Designing a minibinder against a bacterial HTH-type repressor

The target is an HTH-type transcriptional regulator, a repressor protein from Bacilli.

Target sequence, possibly a single domain of the protein: MQRTKLRKVRLEHHMTLEQVAKQIHVSTPFYWQIENGKRGLSYELAVKIANVFTMTPDDLFLDEINK

Starting binder sequence: DDLAAPFEELSPADKSALARGYAREALKLMRRKGVSPREVRRVGRRLRRALRDPDRRLKNVLAVLVAYAPLIEDEDGPFTPETLRMMRAYVEKN

Predicted starting complex, target first:
Amino acid sequence: MQRTKLRKVRLEHHMTLEQVAKQIHVSTPFYWQIENGKRGLSYELAVKIANVFTMTPDDLFLDEINK
Amino acid sequence: DDLAAPFEELSPADKSALARGYAREALKLMRRKGVSPREVRRVGRRLRRALRDPDRRLKNVLAVLVAYAPLIEDEDGPFTPETLRMMRAYVEKN
């Protein structure tokens, strides 16, 4: 249940876990748990994460529903 | 084997940031649970020492956290039983 697309997009943007976490105002472990599928994702937080990468929540997270 | 992989695949920068983040989350949780200030300071000193070595920083921090699992384990948040098992696996393998 890892969010591998999320991880790939982050790495393509050359961003660290800490950089994403700071932009969405969560702790680094919190964001890491999201990326590894160990923490649920609210719609509000999905929007914030997608905005970091100039994407929509569907772009990043829709494939997880169909996995 | 797979339990350690999420930590092993991290870049050095990500390992360092995660180590610092988990150290802070652990102390915060201990305070919230009512752990005495004296014990919190003691664990804090061990975590600060663990953070000194940039090459072993994550392993050393996670080893401290596993040692203090009864004080931080929770069904929610950053220290679930599953997460502590992942930490233990990483420490044992590395």

Every structure and outcome here is a computed prediction, and none has been tested by experiment.

1. We begin with Glu9Pro and Leu47Phe in the binder, and this design comes out behind the starting one in the prediction. Glu9, in a loop, forms a salt bridge with the target's Arg7, which the uncharged proline can only lean against. Neither residue at position 47 keeps steady contact with the target. The binder's Tyr22 also loses touch with the target's Trp32, so we cannot pin the result on the salt bridge.

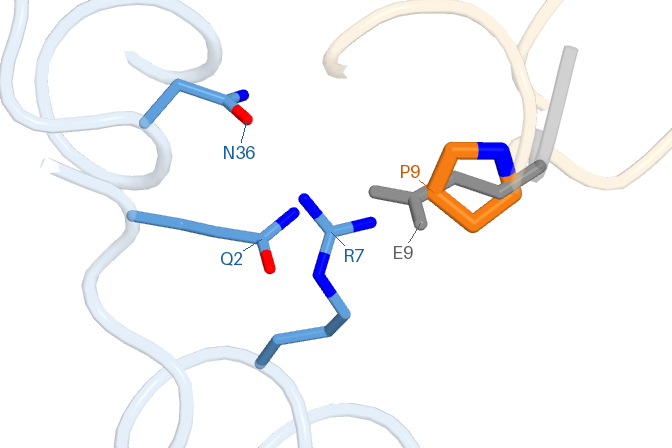
Glu9Pro near the target's Gln2, Arg7 and Asn36, with the old side chain in gray, the new one in orange and target residues in blue. The close-ups each come from a single predicted structure, whose polar contacts are dashed; only those that persist from model to model count as bonds in the text.

2. Next come Ala17Asp, Gly21Asn and Tyr22His, all in the binder's first helix. The prediction puts them behind the starting design. Asn21 adds a hydrogen bond to the target's Glu18, but Asp17 brings a negative charge beside that same glutamate. Tyr22 lies against the target's Pro29 and Trp32, whereas the smaller histidine reaches only Pro29. Repulsion and lost aromatic contact plausibly outweigh the gain.

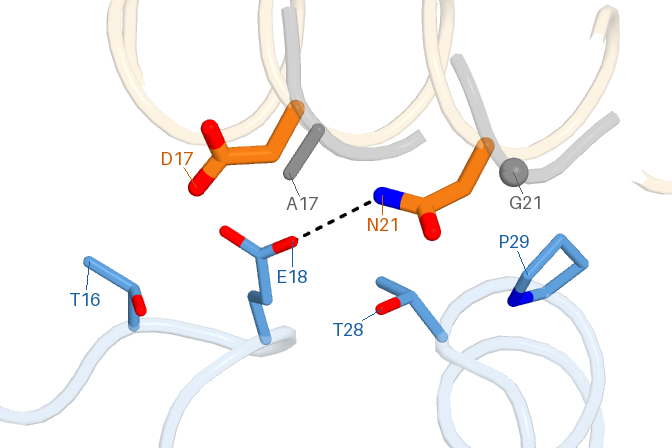
Gly21Asn and Ala17Asp with the target's Thr16, Glu18, Thr28 and Pro29.

3. With Phe7Leu and Asp14Met, the design falls far behind, and the prediction cannot place it reliably on the target. Phe7 normally rests against the target's Trp32. Asp14 forms a salt bridge with the target's Arg10 and a hydrogen bond to the backbone of its Leu17. Methionine cannot stand in for that carboxylate, though losing the aromatic ring at position 7 may matter too.

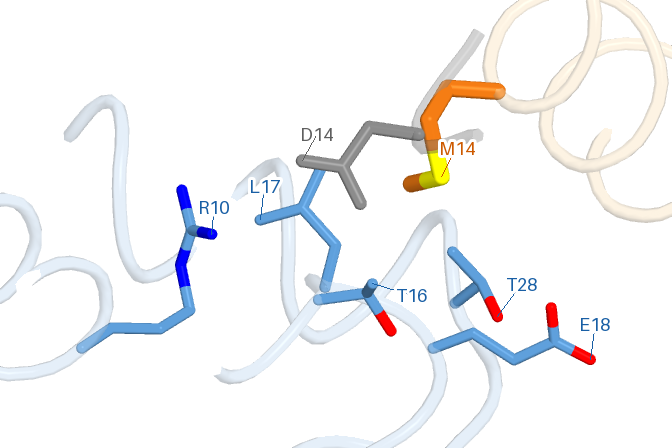
Asp14Met with the target's Arg10, Thr16, Leu17, Glu18 and Thr28.

4. Leu10Val, Arg20Leu and Glu82Met together land far behind in the prediction. Valine keeps leucine's contact with the target's Trp32. However, Arg20 pairs with the target's Glu18 and Glu82 with its Lys38, and neither hydrophobic replacement holds a steady contact. Losing these complementary charges is a likely explanation.

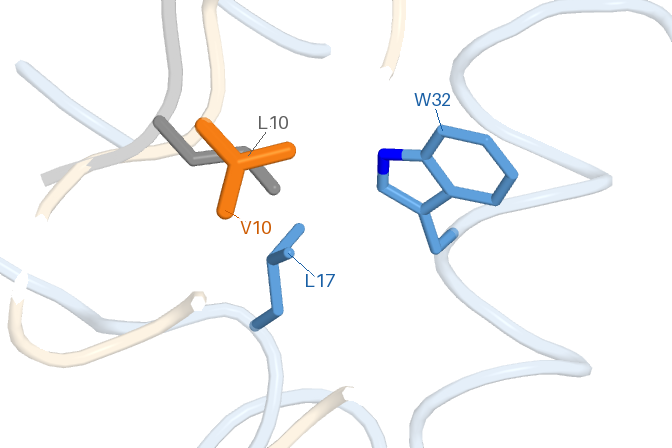
Leu10Val beside the target's Leu17 and Trp32.

5. Now we combine Asp14Asn with Tyr22Lys, and the design finishes far behind, its position on the target uncertain. Asparagine has roughly aspartate's shape but lacks the charge to pair with the target's Arg10. Lysine offers no flat ring for the target's Pro29 and Trp32. Either mutation could be responsible.

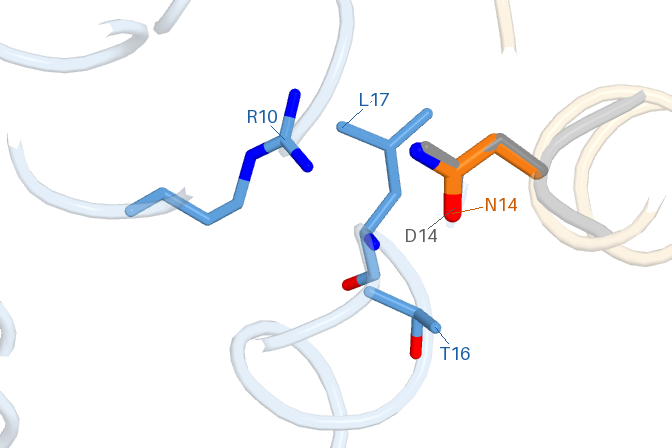
Asp14Asn, overlaid on the earlier design's pose, with the target's Arg10, Thr16 and Leu17.

6. For Glu9Asp with Glu25His, the predicted result is far behind the starting design, with no dependable model of the complex. Aspartate keeps the charge that pairs with the target's Arg7, on a shorter side chain. Histidine replaces a glutamate that hydrogen-bonds to the target's Ser27. The old contacts alone do not explain so large a drop.

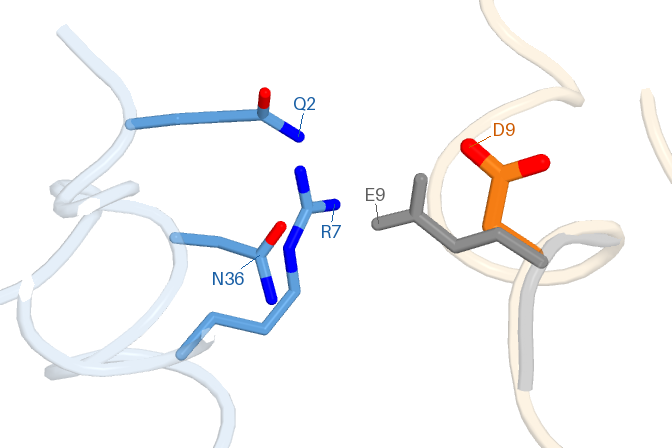
Glu9Asp, overlaid on the earlier design's pose, with the target's Gln2, Arg7 and Asn36.

7. This design carries Glu25Met, Gly77Ala and Glu82Arg, and it comes out far behind in the prediction. Met25 trades the hydrogen bond to the target's Ser27 for contact with its Pro29. Ala77 lacks glycine's backbone hydrogen bond to the target's Gln33, although the binder's Tyr22 and Pro78 now bond to that residue. Arg82 turns the salt bridge with the target's Lys38 into a meeting of positive charges, which probably contributes.

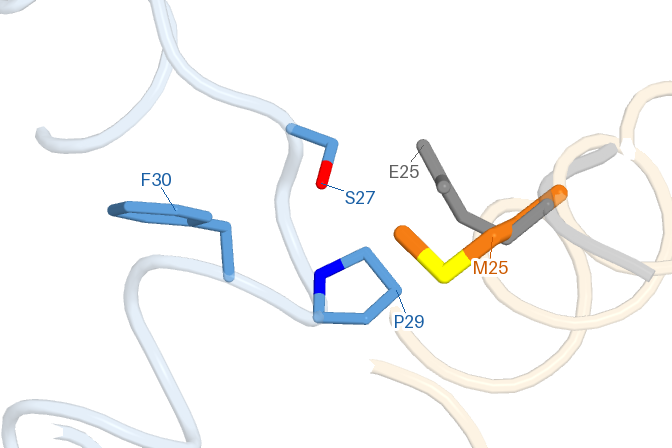
Glu25Met with the target's Ser27, Pro29 and Phe30.

8. Phe7Met, Glu9Gln and Glu25Trp leave the design behind in the prediction. Met7 still meets the target's Trp32, while neutral Gln9 only grazes its Arg7. The new tryptophan leaves the target's Ser27 and spreads over its Pro29, Phe30 and Gln33. Meanwhile the binder's Pro6 and Tyr22 lose contact with Trp32, so the gain in one place may be paid for in another.

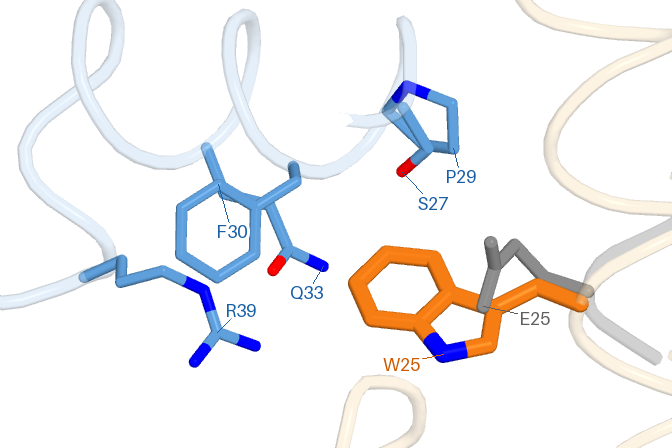
Glu25Trp with the target's Ser27, Pro29, Phe30, Gln33 and Arg39.

9. We try Pro6Ile with Glu25Lys. The design ends up far behind, and the prediction settles on no trustworthy arrangement. Pro6 sits against the target's Trp32, and its ring may also stiffen the binder's loop. Lysine reverses the charge beside the target's Ser27. We cannot separate the two effects.

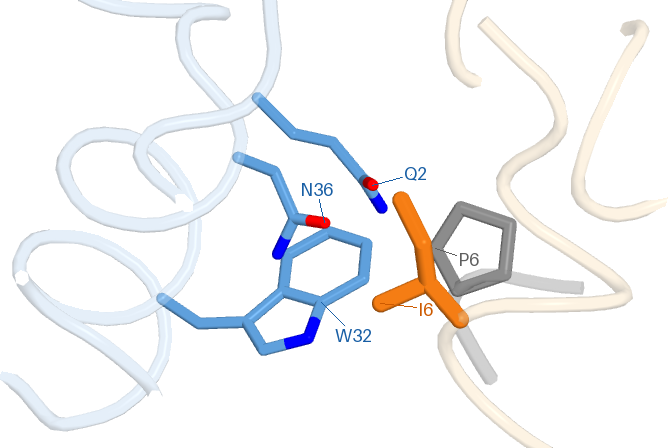
Pro6Ile, overlaid on the earlier design's pose, with the target's Gln2, Trp32 and Asn36.

10. Ala13Glu and Ala67Arg come out ahead in the prediction, making this the best design so far, and both are carried forward. Ala13 has no steady contact, but the longer glutamate reaches from the first helix to the target's Thr16. Position 67, in the third helix, makes no lasting contact before or after. The added reach may help, though an indirect effect of the arginine is also possible.

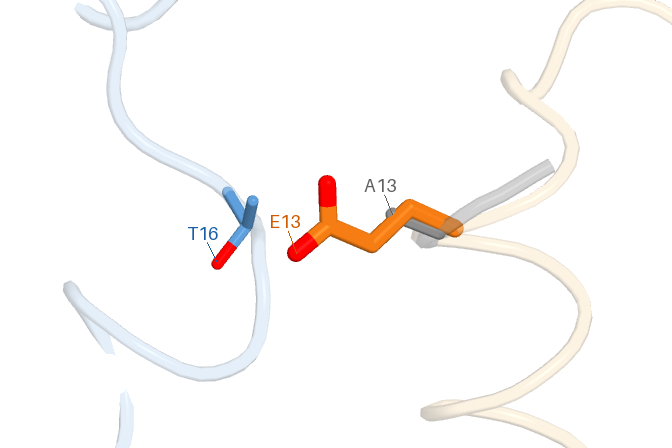
Ala13Glu beside the target's Thr16.

11. On that background we make Tyr22Trp, Pro78Val and Thr83Ile. The prediction places this design ahead, so it becomes the best design so far with all three retained. Trp22 keeps tyrosine's contacts with the target's Pro29 and Trp32, using a larger ring. Pro78 and Thr83 hardly reach the target, whereas Val78 settles against its Pro29 and Gln33, and Ile83 against its Trp32, Gln33 and Lys38. Fuller hydrophobic coverage seems to outweigh the binder's Leu10 slipping from Trp32 and its Glu25 losing the hydrogen bond to Ser27.

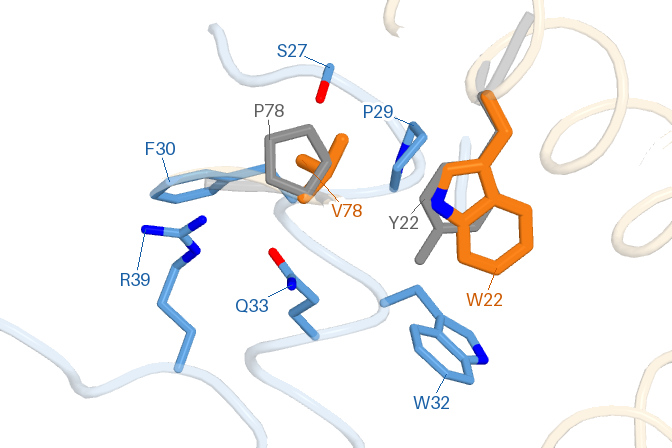
Pro78Val and Tyr22Trp with the target's Ser27, Pro29, Phe30, Trp32, Gln33 and Arg39.

12. Leu10Phe with Asp14Leu drops far behind the best design so far, and its predicted placement is unreliable. Leu10 by now only brushes the target's Leu17 and Trp32. Leucine at position 14 gives up the carboxylate that engages the target's Arg10 and Leu17 backbone. That is the likelier cause, but the bulk of phenylalanine could also interfere.

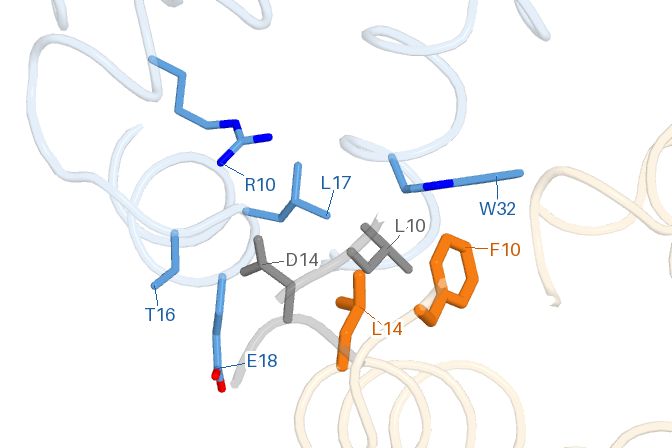
Asp14Leu and Leu10Phe with the target's Arg10, Thr16, Leu17, Glu18 and Trp32.

13. The next pair is Ala17Leu and Asp76Gln, which trails the best design so far in the prediction. Leu17 adds the target's Thr16 to alanine's contact with Glu18, and Gln76 gains a backbone hydrogen bond to the target's Arg39. But the binder's Arg20 gives way to its Arg24 as the partner of Glu18, and its Glu9 loses the salt bridge to Arg7. Perhaps the larger leucine disturbs its neighbors.

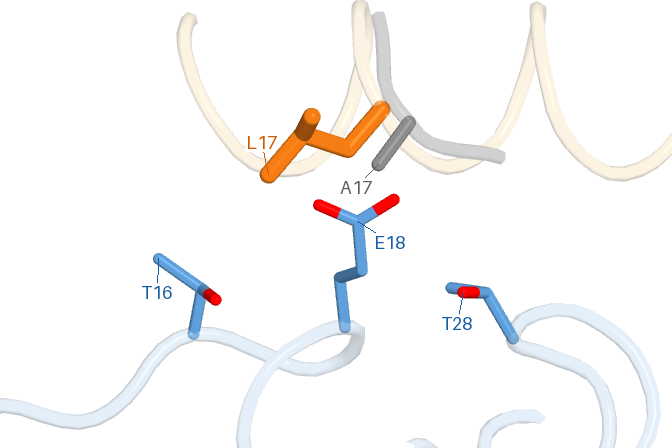
Ala17Leu with the target's Thr16, Glu18 and Thr28.

14. Asp14Lys and Gly77Arg put the design far behind, with no clear predicted position on the target. Lysine would bring a positive charge to the target's Arg10, where aspartate supplies a negative one. Gly77 makes backbone hydrogen bonds to the target's Gln33 and Arg39, and a large positive side chain could both crowd this loop and repel Arg39.

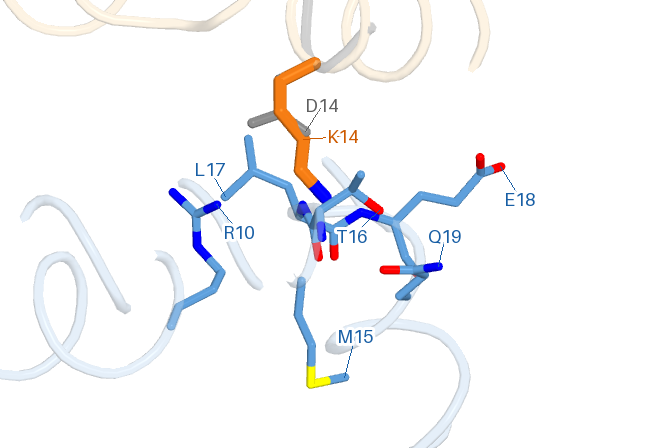
Asp14Lys, overlaid on the earlier design's pose, with the target's Arg10, Met15, Thr16, Leu17, Glu18 and Gln19.

15. Here we have Glu13Asp, Arg20Lys and Gly21Lys. Far behind is where the prediction leaves them, without a credible complex. The first two conserve charge but shorten the reach toward the target's Thr16 and Glu18, respectively. The third puts a long side chain where glycine just skims the target's Pro29, so crowding is one possible cause.

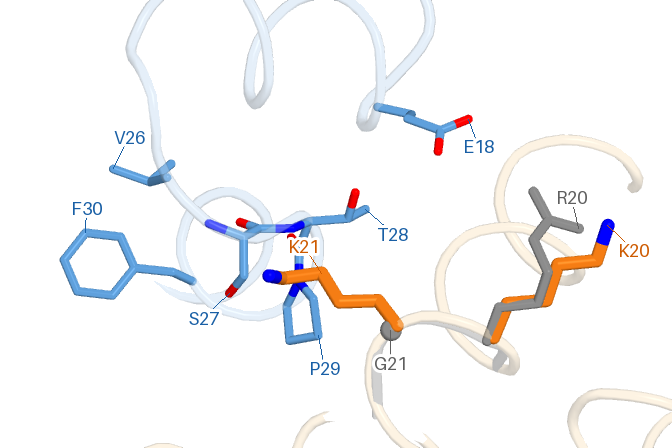
Gly21Lys and Arg20Lys, overlaid on the earlier design's pose, with the target's Glu18, Val26, Ser27, Thr28, Pro29 and Phe30.

16. Glu9Pro returns, now with Leu65Ala, and the design comes out ahead in the prediction. Both mutations stay in this new best design so far. Proline only grazes the target's Arg7, giving up glutamate's salt bridge and backbone hydrogen bond there, along with a hydrogen bond to the target's Gln2. Position 65, in the third helix, has no steady target contact either way. The contacts do not explain the gain, and since design 1 also carries Pro9, the background or the accompanying mutation evidently matters.

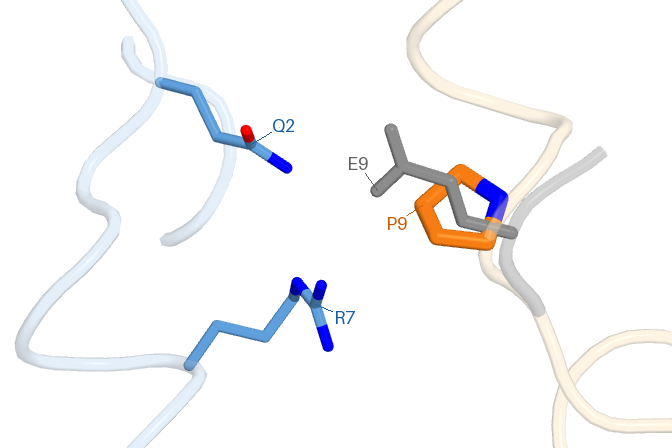
Glu9Pro with the target's Gln2 and Arg7.

17. Pairing Asp14Asn with Glu25Lys sends the design far behind the best design so far, and the prediction gives it no reliable placement. Asparagine removes the charge facing the target's Arg10, and lysine replaces the glutamate lying against its Ser27. Each mutation has appeared in another design that falls far behind, but neither is tested alone.

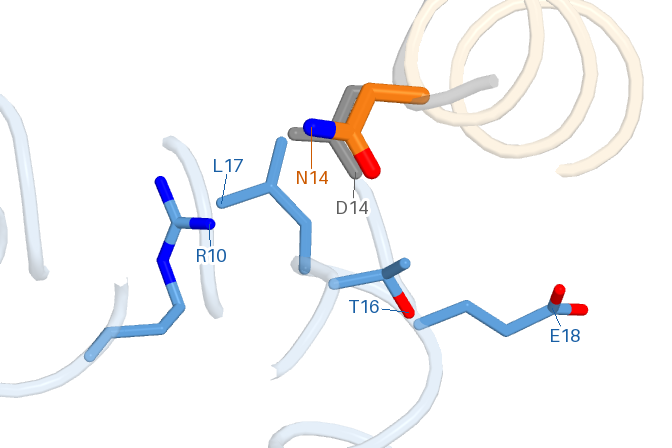
Asp14Asn, overlaid on the earlier design's pose, with the target's Arg10, Thr16, Leu17 and Glu18.

18. With Glu13Asn, Gly21Asp and Val78Phe, the prediction has the design behind the best design so far. Asp21 gains hydrogen bonds to the target's Thr28, but Asn13 no longer holds on to its Thr16. Phe78 keeps valine's contacts with the target's Pro29 and Phe30 while losing Gln33. The binder's Glu25 also leaves the target's Ser27, and its Asp76 loses a backbone hydrogen bond to Arg39. The larger residues may be displacing their surroundings.

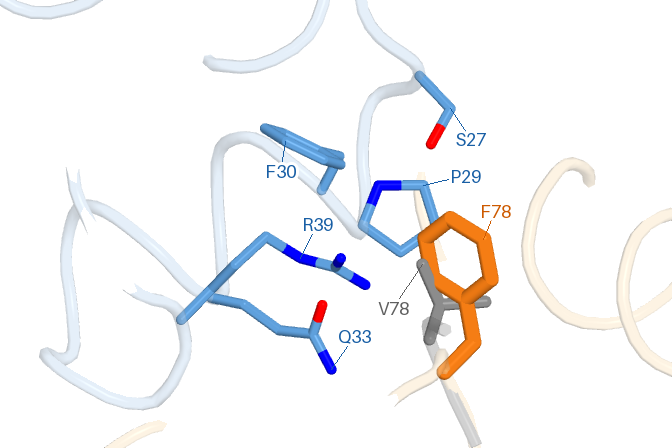
Val78Phe with the target's Ser27, Pro29, Phe30, Gln33 and Arg39.

The best overall is design 16, which carries Glu9Pro, Ala13Glu, Tyr22Trp, Leu65Ala, Ala67Arg, Pro78Val and Thr83Ile. It comes out far ahead of the starting design, with a confidently predicted interface.

Final binder sequence: DDLAAPFEPLSPEDKSALARGWAREALKLMRRKGVSPREVRRVGRRLRRALRDPDRRLKNVLAVAVRYAPLIEDEDGVFTPEILRMMRAYVEKN

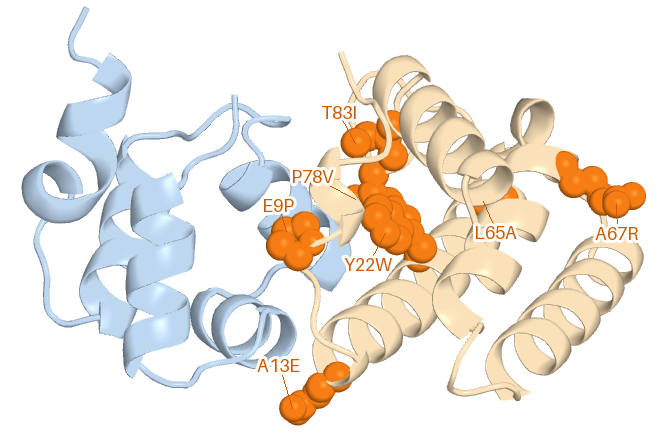
The whole final complex, with the target in pale blue, the binder in pale orange and side chains that differ from the start as orange spheres.

So what does this target want? Because mutations always come in groups, the preferences at single positions are inferences. The predictions favor hydrophobic coverage of the target's Pro29, Phe30 and Trp32, supplied by the binder's Pro6, Phe7, Leu18, Trp22, Val78, Ile83 and Met86. Around that patch they favor complementary charges: the binder's Asp14 for the target's Arg10, Arg20 for its Glu18, and Glu82 for its Lys38. Asp14 also bonds to the target's Leu17 backbone, and every design replacing it falls far behind. Glutamates at binder positions 13 and 25 suit the target's Thr16 and Ser27, while the salt bridge to its Arg7 appears dispensable.

The predictions also favor keeping the binder's Ala17, Gly21 and Gly77 small, with the backbone at positions 76 and 77 free to bond to the target's Arg39 and Gln33. They disfavor like charges beside the target's Arg10, Glu18 or Lys38, and bulkier side chains whose new contacts come at the expense of their neighbors'.